# Nanobody substitutions against a Leotiomycetes inhibitor I9 domain-containing protein

Target, an inhibitor I9 domain-containing protein from Leotiomycetes (possibly a single domain of it): MPEFIVAVKSGLSEEEYSKAQTHAKEKGGRIVSAFDRTGIMPGFVVDFPADSVSTLESGPHVESVEPNGEMRKQ

Starting nanobody, numbered sequentially along the chain rather than by an antibody scheme: QVQLVESGGGLVQPGGSLRLSCVDSRSLSGVVLMNWYRQAPGKERELVAALLKSGITNYADSVKGRFTISRDNAKNTVYLQMRDLKPEDTAVYYCNLLYGRYIDQSPWGQGTQVTVSS

Backbone model:
Amino acid sequence: MPEFIVAVKSGLSEEEYSKAQTHAKEKGGRIVSAFDRTGIMPGFVVDFPADSVSTLESGPHVESVEPNGEMRKQ
Amino acid sequence: QVQLVESGGGLVQPGGSLRLSCVDSRSLSGVVLMNWYRQAPGKERELVAALLKSGITNYADSVKGRFTISRDNAKNTVYLQMRDLKPEDTAVYYCNLLYGRYIDQSPWGQGTQVTVSS
């Protein structure tokens, strides 16, 4: 599975932040790491099916999704 | 163990500008998140600017519109452009880089002093 960086809204509670990650896991993703929960650019790195990126983008509190490598077309 | 090095600080008058630089021995191609923090005397270190690998940025409200975080991958350098500086921006500024899929944080550098004073 390709790897994605997911940014979420800042100011989330720990529960709200975890919900974004749980959604990704429930939709077939594997959480690799998480970062900056209490800062101004919180997010996580997730392995996720490439053909389902729109599902990841629609997760709760998600603001952006991008690949963590040079796999995308311009 | 290579350390992250901040530079570009100095003494400026209110309304002035400075550009801070941050260099790490590791290539920025692996970076996920780039942060600038500052710490004023007697205060906690606070996060003021963040830059995601994609180019998405966010800022603390106290600096929004005045500070710009950016990077130059060819020079392996992260920047903080500060404009319209105020006495309350006086602090030691630190950059913090998070790398790879496991979010390896660079060790803290010595920081660079910014002093805004007439």

All structures and binding outcomes here are computed predictions, and none was measured in an assay.

## L98E

L98E scored below the starting design. The binder's Leu98, in CDR3, had only grazed target Phe35, and with glutamate there the model found no reliable binding pose. A charge may have been costly beside an aromatic surface, although so light a contact explained little.

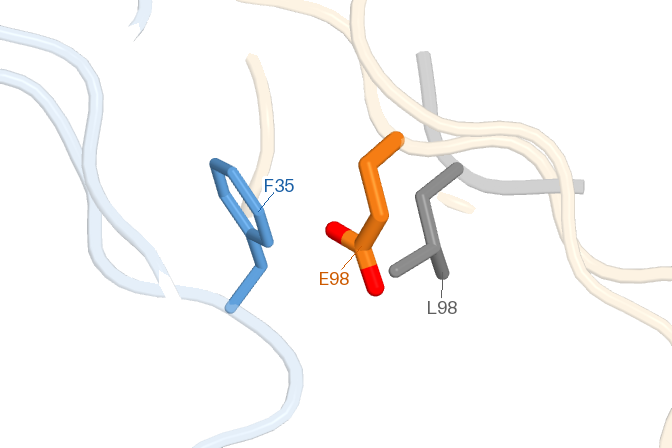
Close-up of L98E near target Phe35, with the old side chain in gray, the new one in orange and target residues in blue. These views use one predicted model apiece and draw its polar contacts as dashes; the discussion ignores those that don't recur across predictions.

## K53N/I103Y

K53N/I103Y was predicted to destabilize the complex. In CDR2, Lys53 had rested against target Ile5 and hydrogen-bonded to Asn68, while Ile103 in CDR3 had lain on target Phe35 and Val45. The mutant could not be placed with confidence. Asparagine may have lacked lysine's reach, or tyrosine may have crowded the hydrophobic patch.

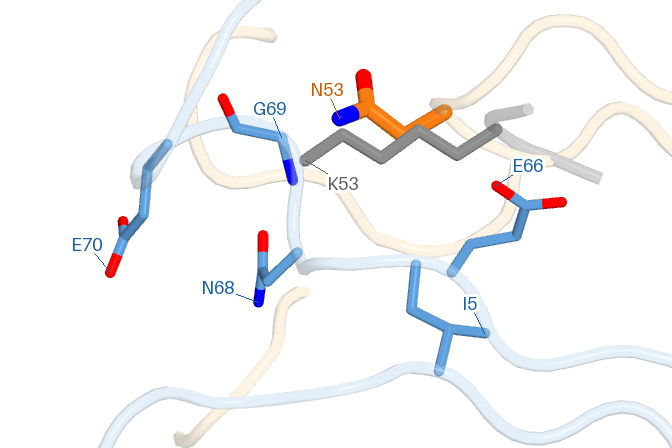
K53N with target Ile5, Glu66, Asn68, Gly69 and Glu70.

## L52F/Y59H

Predicted affinity fell sharply with L52F/Y59H. Of these CDR2 residues, Leu52 had nestled against target Phe35 and Met41, whereas Tyr59 had just brushed target Ile40. No dependable pose emerged. A rigid ring in leucine's space seemed the likelier difficulty, but the pair did not separate the effects.

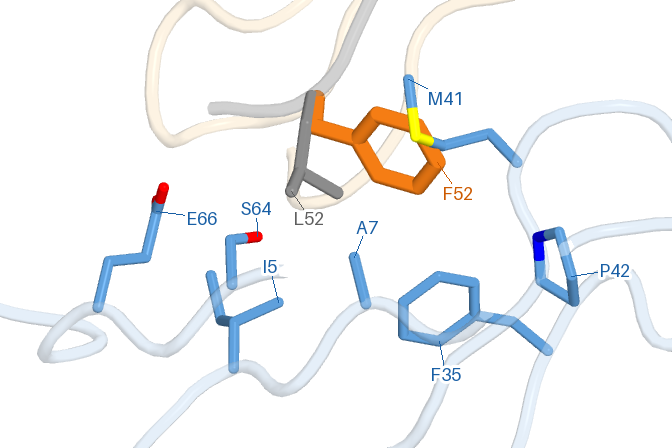
L52F, laid onto the earlier design's pose, among target residues including Ile5, Phe35 and Met41.

## S54Y/R101D

The S54Y/R101D mutant was less likely to bind, by the model. Ser54 in CDR2 had hydrogen-bonded to target Glu66. Arg101 in CDR3 had formed salt bridges with target Glu3 and Asp47, despite the nearby target Arg30. The mutant's placement was uncertain. Aspartate would face acids of its own charge, a plausible penalty, though losing serine's small hydroxyl side chain could also have contributed.

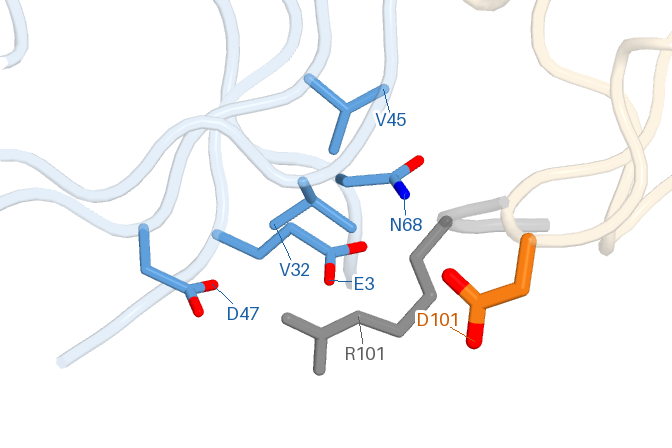
R101D, laid onto the earlier design's pose, with target Glu3, Val32, Val45, Asp47 and Asn68.

## L33A/L52V

L33A/L52V scored far below the starting design. Leu33 in CDR1 and Leu52 in CDR2 had both covered target Phe35 and Met41, with Leu33 also reaching Asp36. The model could not settle on a pose for the mutant. Shortening both side chains probably left this shared hydrophobic surface poorly filled.

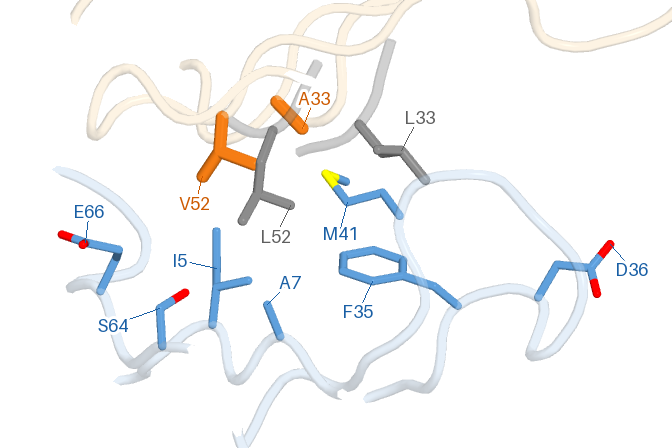
L52V and L33A with target residues including Phe35, Asp36 and Met41.

## A50I/K53L

A50I/K53L was predicted to destabilize the complex severely. Both sites lay in CDR2, where Ala50 had sat against target Ile40 and Met41, and Lys53 had bridged target Ile5 and Asn68. No convincing arrangement was found. Isoleucine may have been too bulky for alanine's place, and leucine could not supply lysine's side-chain hydrogen bond. Either could have accounted for the loss.

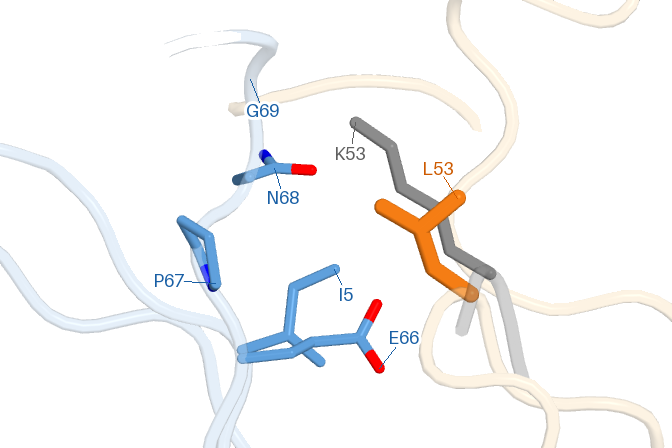
K53L, laid onto the earlier design's pose, with target Ile5 and Glu66 through Gly69.

## L33V/S54H

L33V/S54H left predicted affinity about unchanged. In CDR1, Val33 kept leucine's contact with target Phe35 but no longer reached Asp36 or Met41. In CDR2, His54 lost serine's side-chain hydrogen bond to target Glu66 but kept the backbone one. It also leaned on target Glu70 and Met71 and hydrogen-bonded to the backbone of Pro67 and Gly69. Gains and losses may have cancelled, and neither substitution was kept.

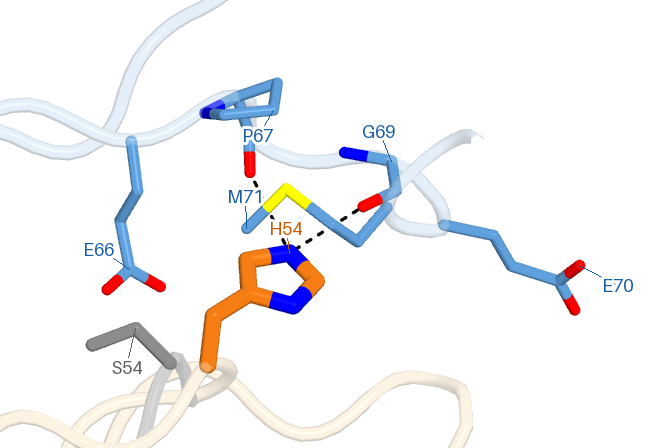
S54H with target Glu66, Pro67, Gly69, Glu70 and Met71.

## Y59L

Y59L scored about level with the starting design and was not carried forward. Tyrosine and leucine alike only skimmed target Ile40 from this CDR2 position, suggesting that the interface had little use for the ring or its hydroxyl.

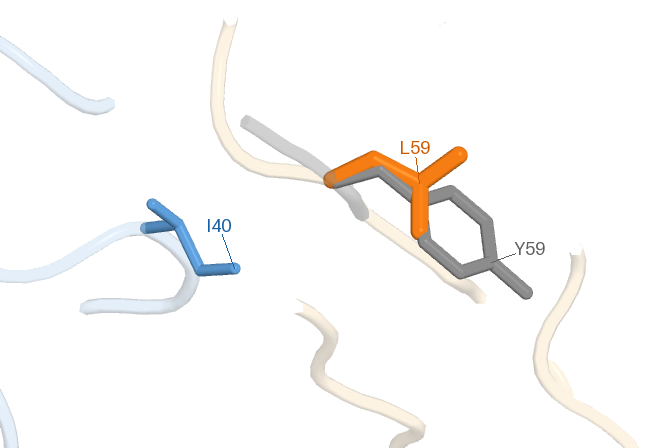
Y59L beside target Ile40.

## G30R

G30R was predicted to stabilize the complex and became the best design so far. Gly30 in CDR1 had made no consistent contact with the target, whereas arginine reached lightly toward target Glu3, Asn68 and Glu70. These contacts were faint, but a positive charge near the glutamates plausibly helped. Replacing glycine may also have steadied the loop.

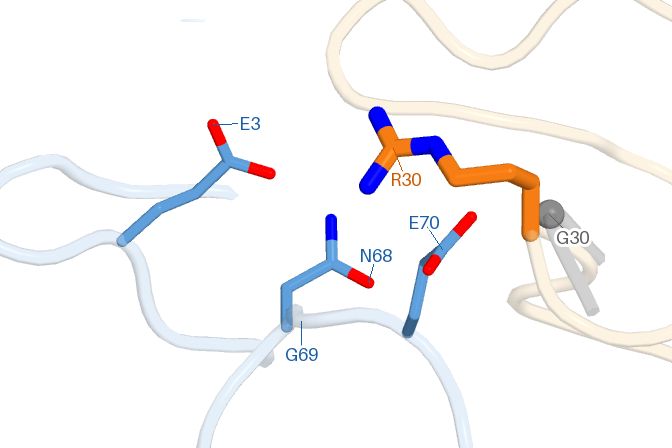
G30R with target Glu3, Asn68, Gly69 and Glu70.

## Y59P/Y102R

Y59P/Y102R was about as likely to bind, by the model, as the G30R design, which was retained. Pro59 in CDR2 made the same glancing contact with target Ile40 as tyrosine had. In CDR3, Tyr102 had lain against target Val32, while arginine merely brushed target Ser33. The aromatic contact appeared dispensable, at least in this combination.

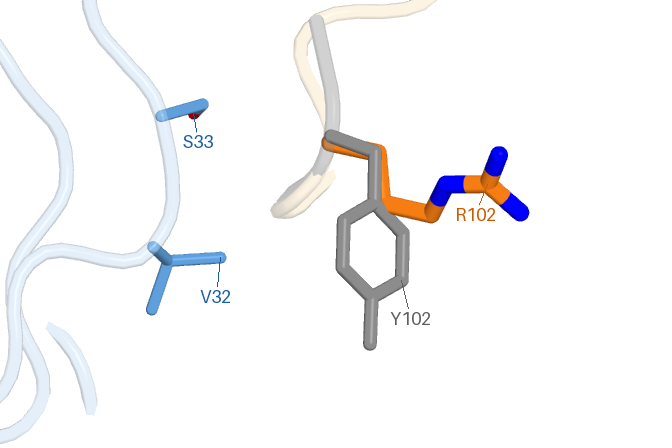
Y102R with target Val32 and Ser33.

## K53W/R101Y

With K53W/R101Y, predicted affinity fell far below that of the G30R design. There, Lys53 in CDR2 had touched target Ile5 and Met71 and hydrogen-bonded to the Gly69 backbone, and Arg101 in CDR3 had paired with target Glu3 and Asp47. The mutant had no trustworthy pose. Exchanging flexible, positive side chains for bulky, neutral rings probably suited this acidic surface poorly, though the share of each was unknown.

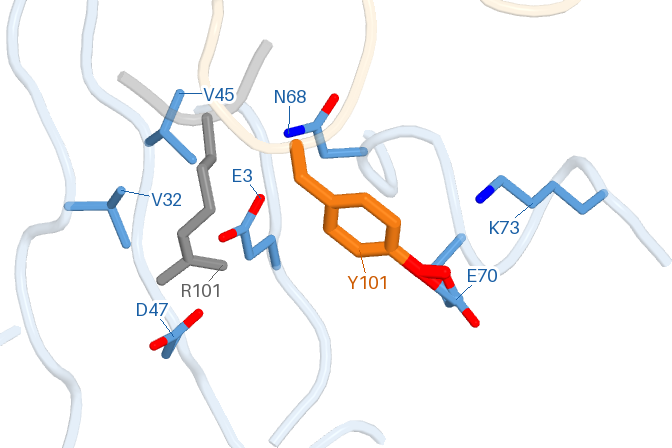
R101Y among target residues including Glu3, Val32 and Asp47.

## T57S/I103V

T57S/I103V scored above the G30R design and took over as the best design so far. Ser57 in CDR2, like threonine, was only marginally in contact with target Met41. In CDR3, Ile103 had covered target Ser33, Phe35 and Val45, while valine sat firmly against Phe35 alone. The contacts did not explain the gain, and neither substitution could be credited separately.

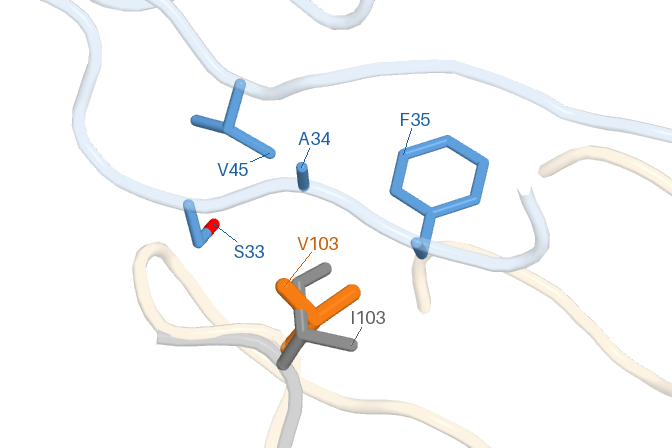
I103V with target Ser33, Ala34, Phe35 and Val45.

## S29Y/Y59K

S29Y/Y59K was less likely to bind, by the model, than the best design so far. Ser29 in CDR1 had hovered near target Gly69, Glu70 and Met71, and tyrosine settled against Glu70. Lys59 in CDR2 remained at the fringe of target Ile40. Earlier tolerance at position 59 hinted that Tyr29 was the problem, but the contacts showed no clear cause.

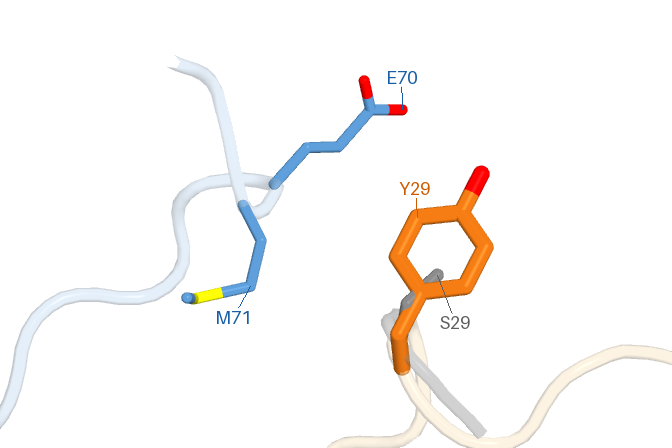
S29Y with target Glu70 and Met71.

## K53R/S54N

Predicted affinity rose with K53R/S54N, and this CDR2 pair joined G30R, T57S and I103V in the best design so far. Arg53 preserved lysine's contacts with target Ile5, Met71 and the Gly69 backbone, and added a salt bridge to Glu66 and a hydrogen bond to Asn68. Asn54 kept the backbone hydrogen bond to target Glu66 but traded serine's side-chain bond to it for one to Ser64.

Arginine's broad, charged tip seemed well suited to linking several polar partners, perhaps engaging Glu66 while asparagine reached elsewhere. The gain belonged to the pair, since neither was tried alone.

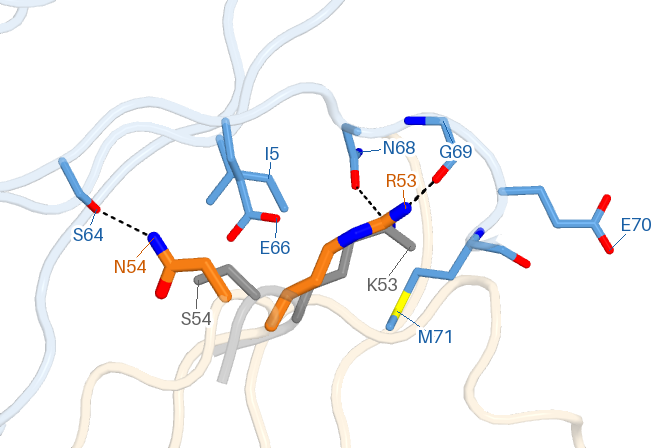
K53R and S54N among target residues including Ile5, Ser64, Glu66, Asn68, Gly69 and Met71.

## L52H

L52H scored far below the best design so far. Leu52 in CDR2 had been seated on target Phe35 and Met41, and histidine left the model without a credible pose. This single substitution showed that the position mattered in its own right. A polar ring probably matched the nonpolar site badly, and the earlier phenylalanine and valine mutants were consistent with a need for leucine's shape as well.

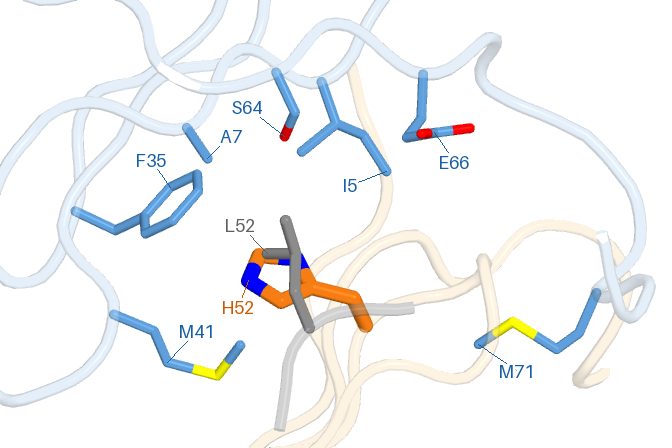
L52H among target residues including Ile5, Phe35 and Met41.

## L28M/N58W

L28M/N58W was predicted to destabilize the complex greatly. Leu28 in CDR1 had made only passing contact with target Met71, while Asn58 in CDR2 had rested on target Ile40 and hydrogen-bonded to its backbone. The mutant could not be positioned reliably. Tryptophan may have broken that bond and crowded the target loop, although an effect of Met28 could not be excluded.

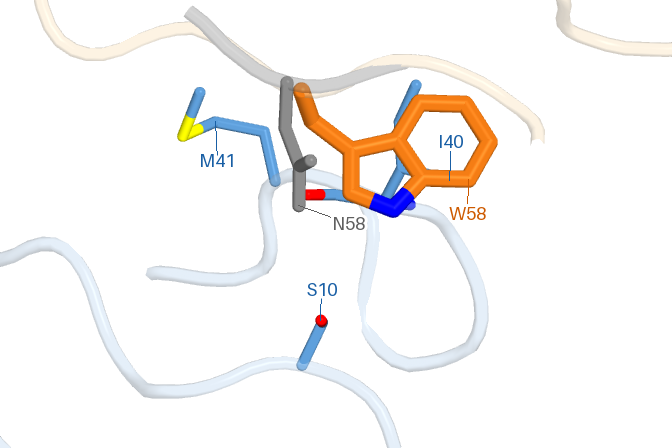
N58W, laid onto the earlier design's pose, with target Ser10, Ile40 and Met41.

## N54S/V103G

Predicted affinity fell steeply with N54S/V103G. Returning to serine in CDR2 exchanged the hydrogen bond to target Ser64 for the earlier one to Glu66. In CDR3, Val103 had by now been in loose contact with target Ser33, Phe35 and Val45, and glycine only grazed Ser33. The binder's Leu98 gained contact with target Phe35, while its Gly100 lost a backbone hydrogen bond to target Asn68. These shifts suggested that glycine had loosened CDR3, but the reversion could also have contributed.

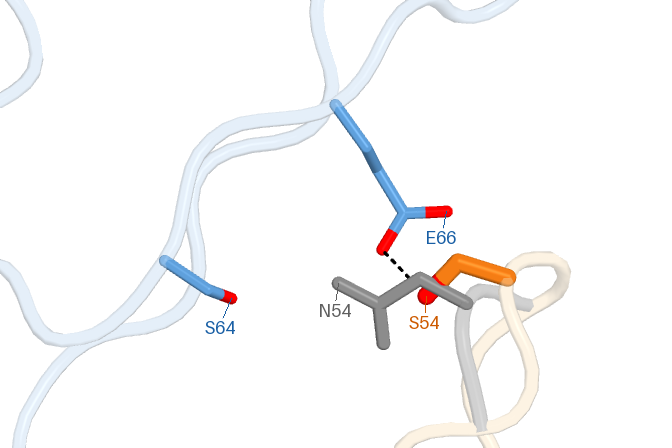
N54S with target Ser64 and Glu66.

## R101S

R101S was much less likely to bind, by the model, than the best design so far. In CDR3, Ser101 kept the backbone hydrogen bond to target Ser33 and hydrogen-bonded to Glu3, but lost arginine's salt bridges with Glu3 and Asp47 and its contact with target Val32.

The effect spread to CDR1, where the binder's Arg30 lost a salt bridge to target Glu3 and a hydrogen bond to the Asn68 backbone, and Leu33 left target Asp36. A new bond from Arg53 to the target's Pro67 backbone did not compensate. Arg101 thus appeared to anchor the surrounding interface as well as pair with the acids.

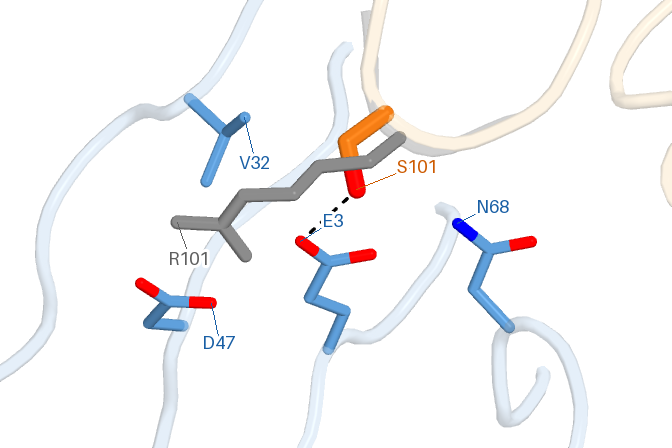
R101S with target Glu3, Val32, Asp47 and Asn68.

## S29T/L33D

The CDR1 mutant S29T/L33D scored far below the best design so far. In that design, Ser29 lay against target Glu70 and Met71, hydrogen-bonding to the former and pairing backbones with the latter. Leu33 covered target Phe35, Asp36 and Met41. No well-defined pose remained. Aspartate would put a negative charge against hydrophobic residues and beside another acid, a likely cost, though threonine's added methyl might also have interfered.

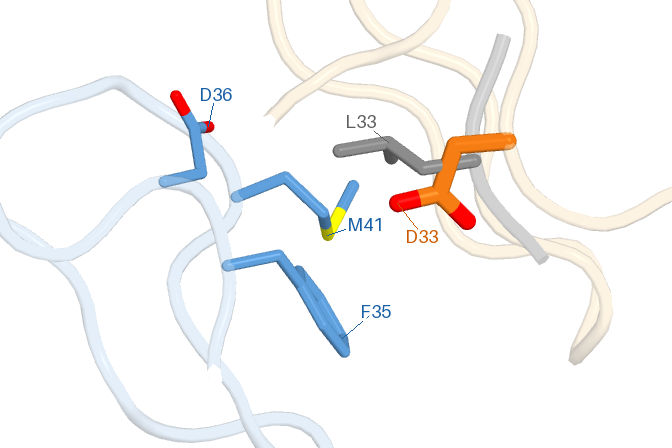
L33D, laid onto the earlier design's pose, with target Phe35, Asp36 and Met41.

## Final design

The best design overall carried G30R/K53R/S54N/T57S/I103V. It scored far above the starting nanobody, and its predicted interface was of moderate confidence.

Final sequence: QVQLVESGGGLVQPGGSLRLSCVDSRSLSRVVLMNWYRQAPGKERELVAALLRNGISNYADSVKGRFTISRDNAKNTVYLQMRDLKPEDTAVYYCNLLYGRYVDQSPWGQGTQVTVSS

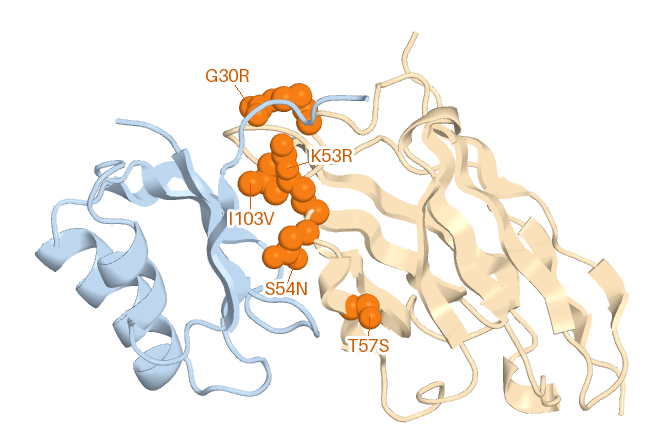
The whole final complex, with the target in pale blue, the binder in pale orange and the side chains that differ from the start as orange spheres.

## What the predictions favored against this target

The predictions favored aliphatic side chains over target Ile5, Phe35, Ile40 and Met41. The binder's Val32, Leu33, Leu47, Ala50, Leu52 and Ile56 covered this surface, and Asn58 hydrogen-bonded to the target backbone at its edge. Leucine was preferred at position 52, where every mutant scored far lower. Position 33 accepted valine alongside S54H, and valine at 103 was part of a favored pair.

The target's acids called for long, positive side chains: Arg101 for Glu3 and Asp47, Arg30 for Glu3 and the area around Glu70, and Arg53 for Glu66 and the following loop. Single substitutions supported Arg101 and Arg30, while Arg53 was favored together with Asn54. Polar residues at 29 and 54 supplied further hydrogen bonds. Positions 59 and 102 appeared more permissive.

The clearest changes to avoid were histidine at 52, serine in place of Arg101 and glutamate at 98. Paired substitutions also argued, less directly, against removing the positive charge at 53, placing alanine or aspartate at 33, adding bulk at 29, 50 or 58, and using glycine or tyrosine at 103.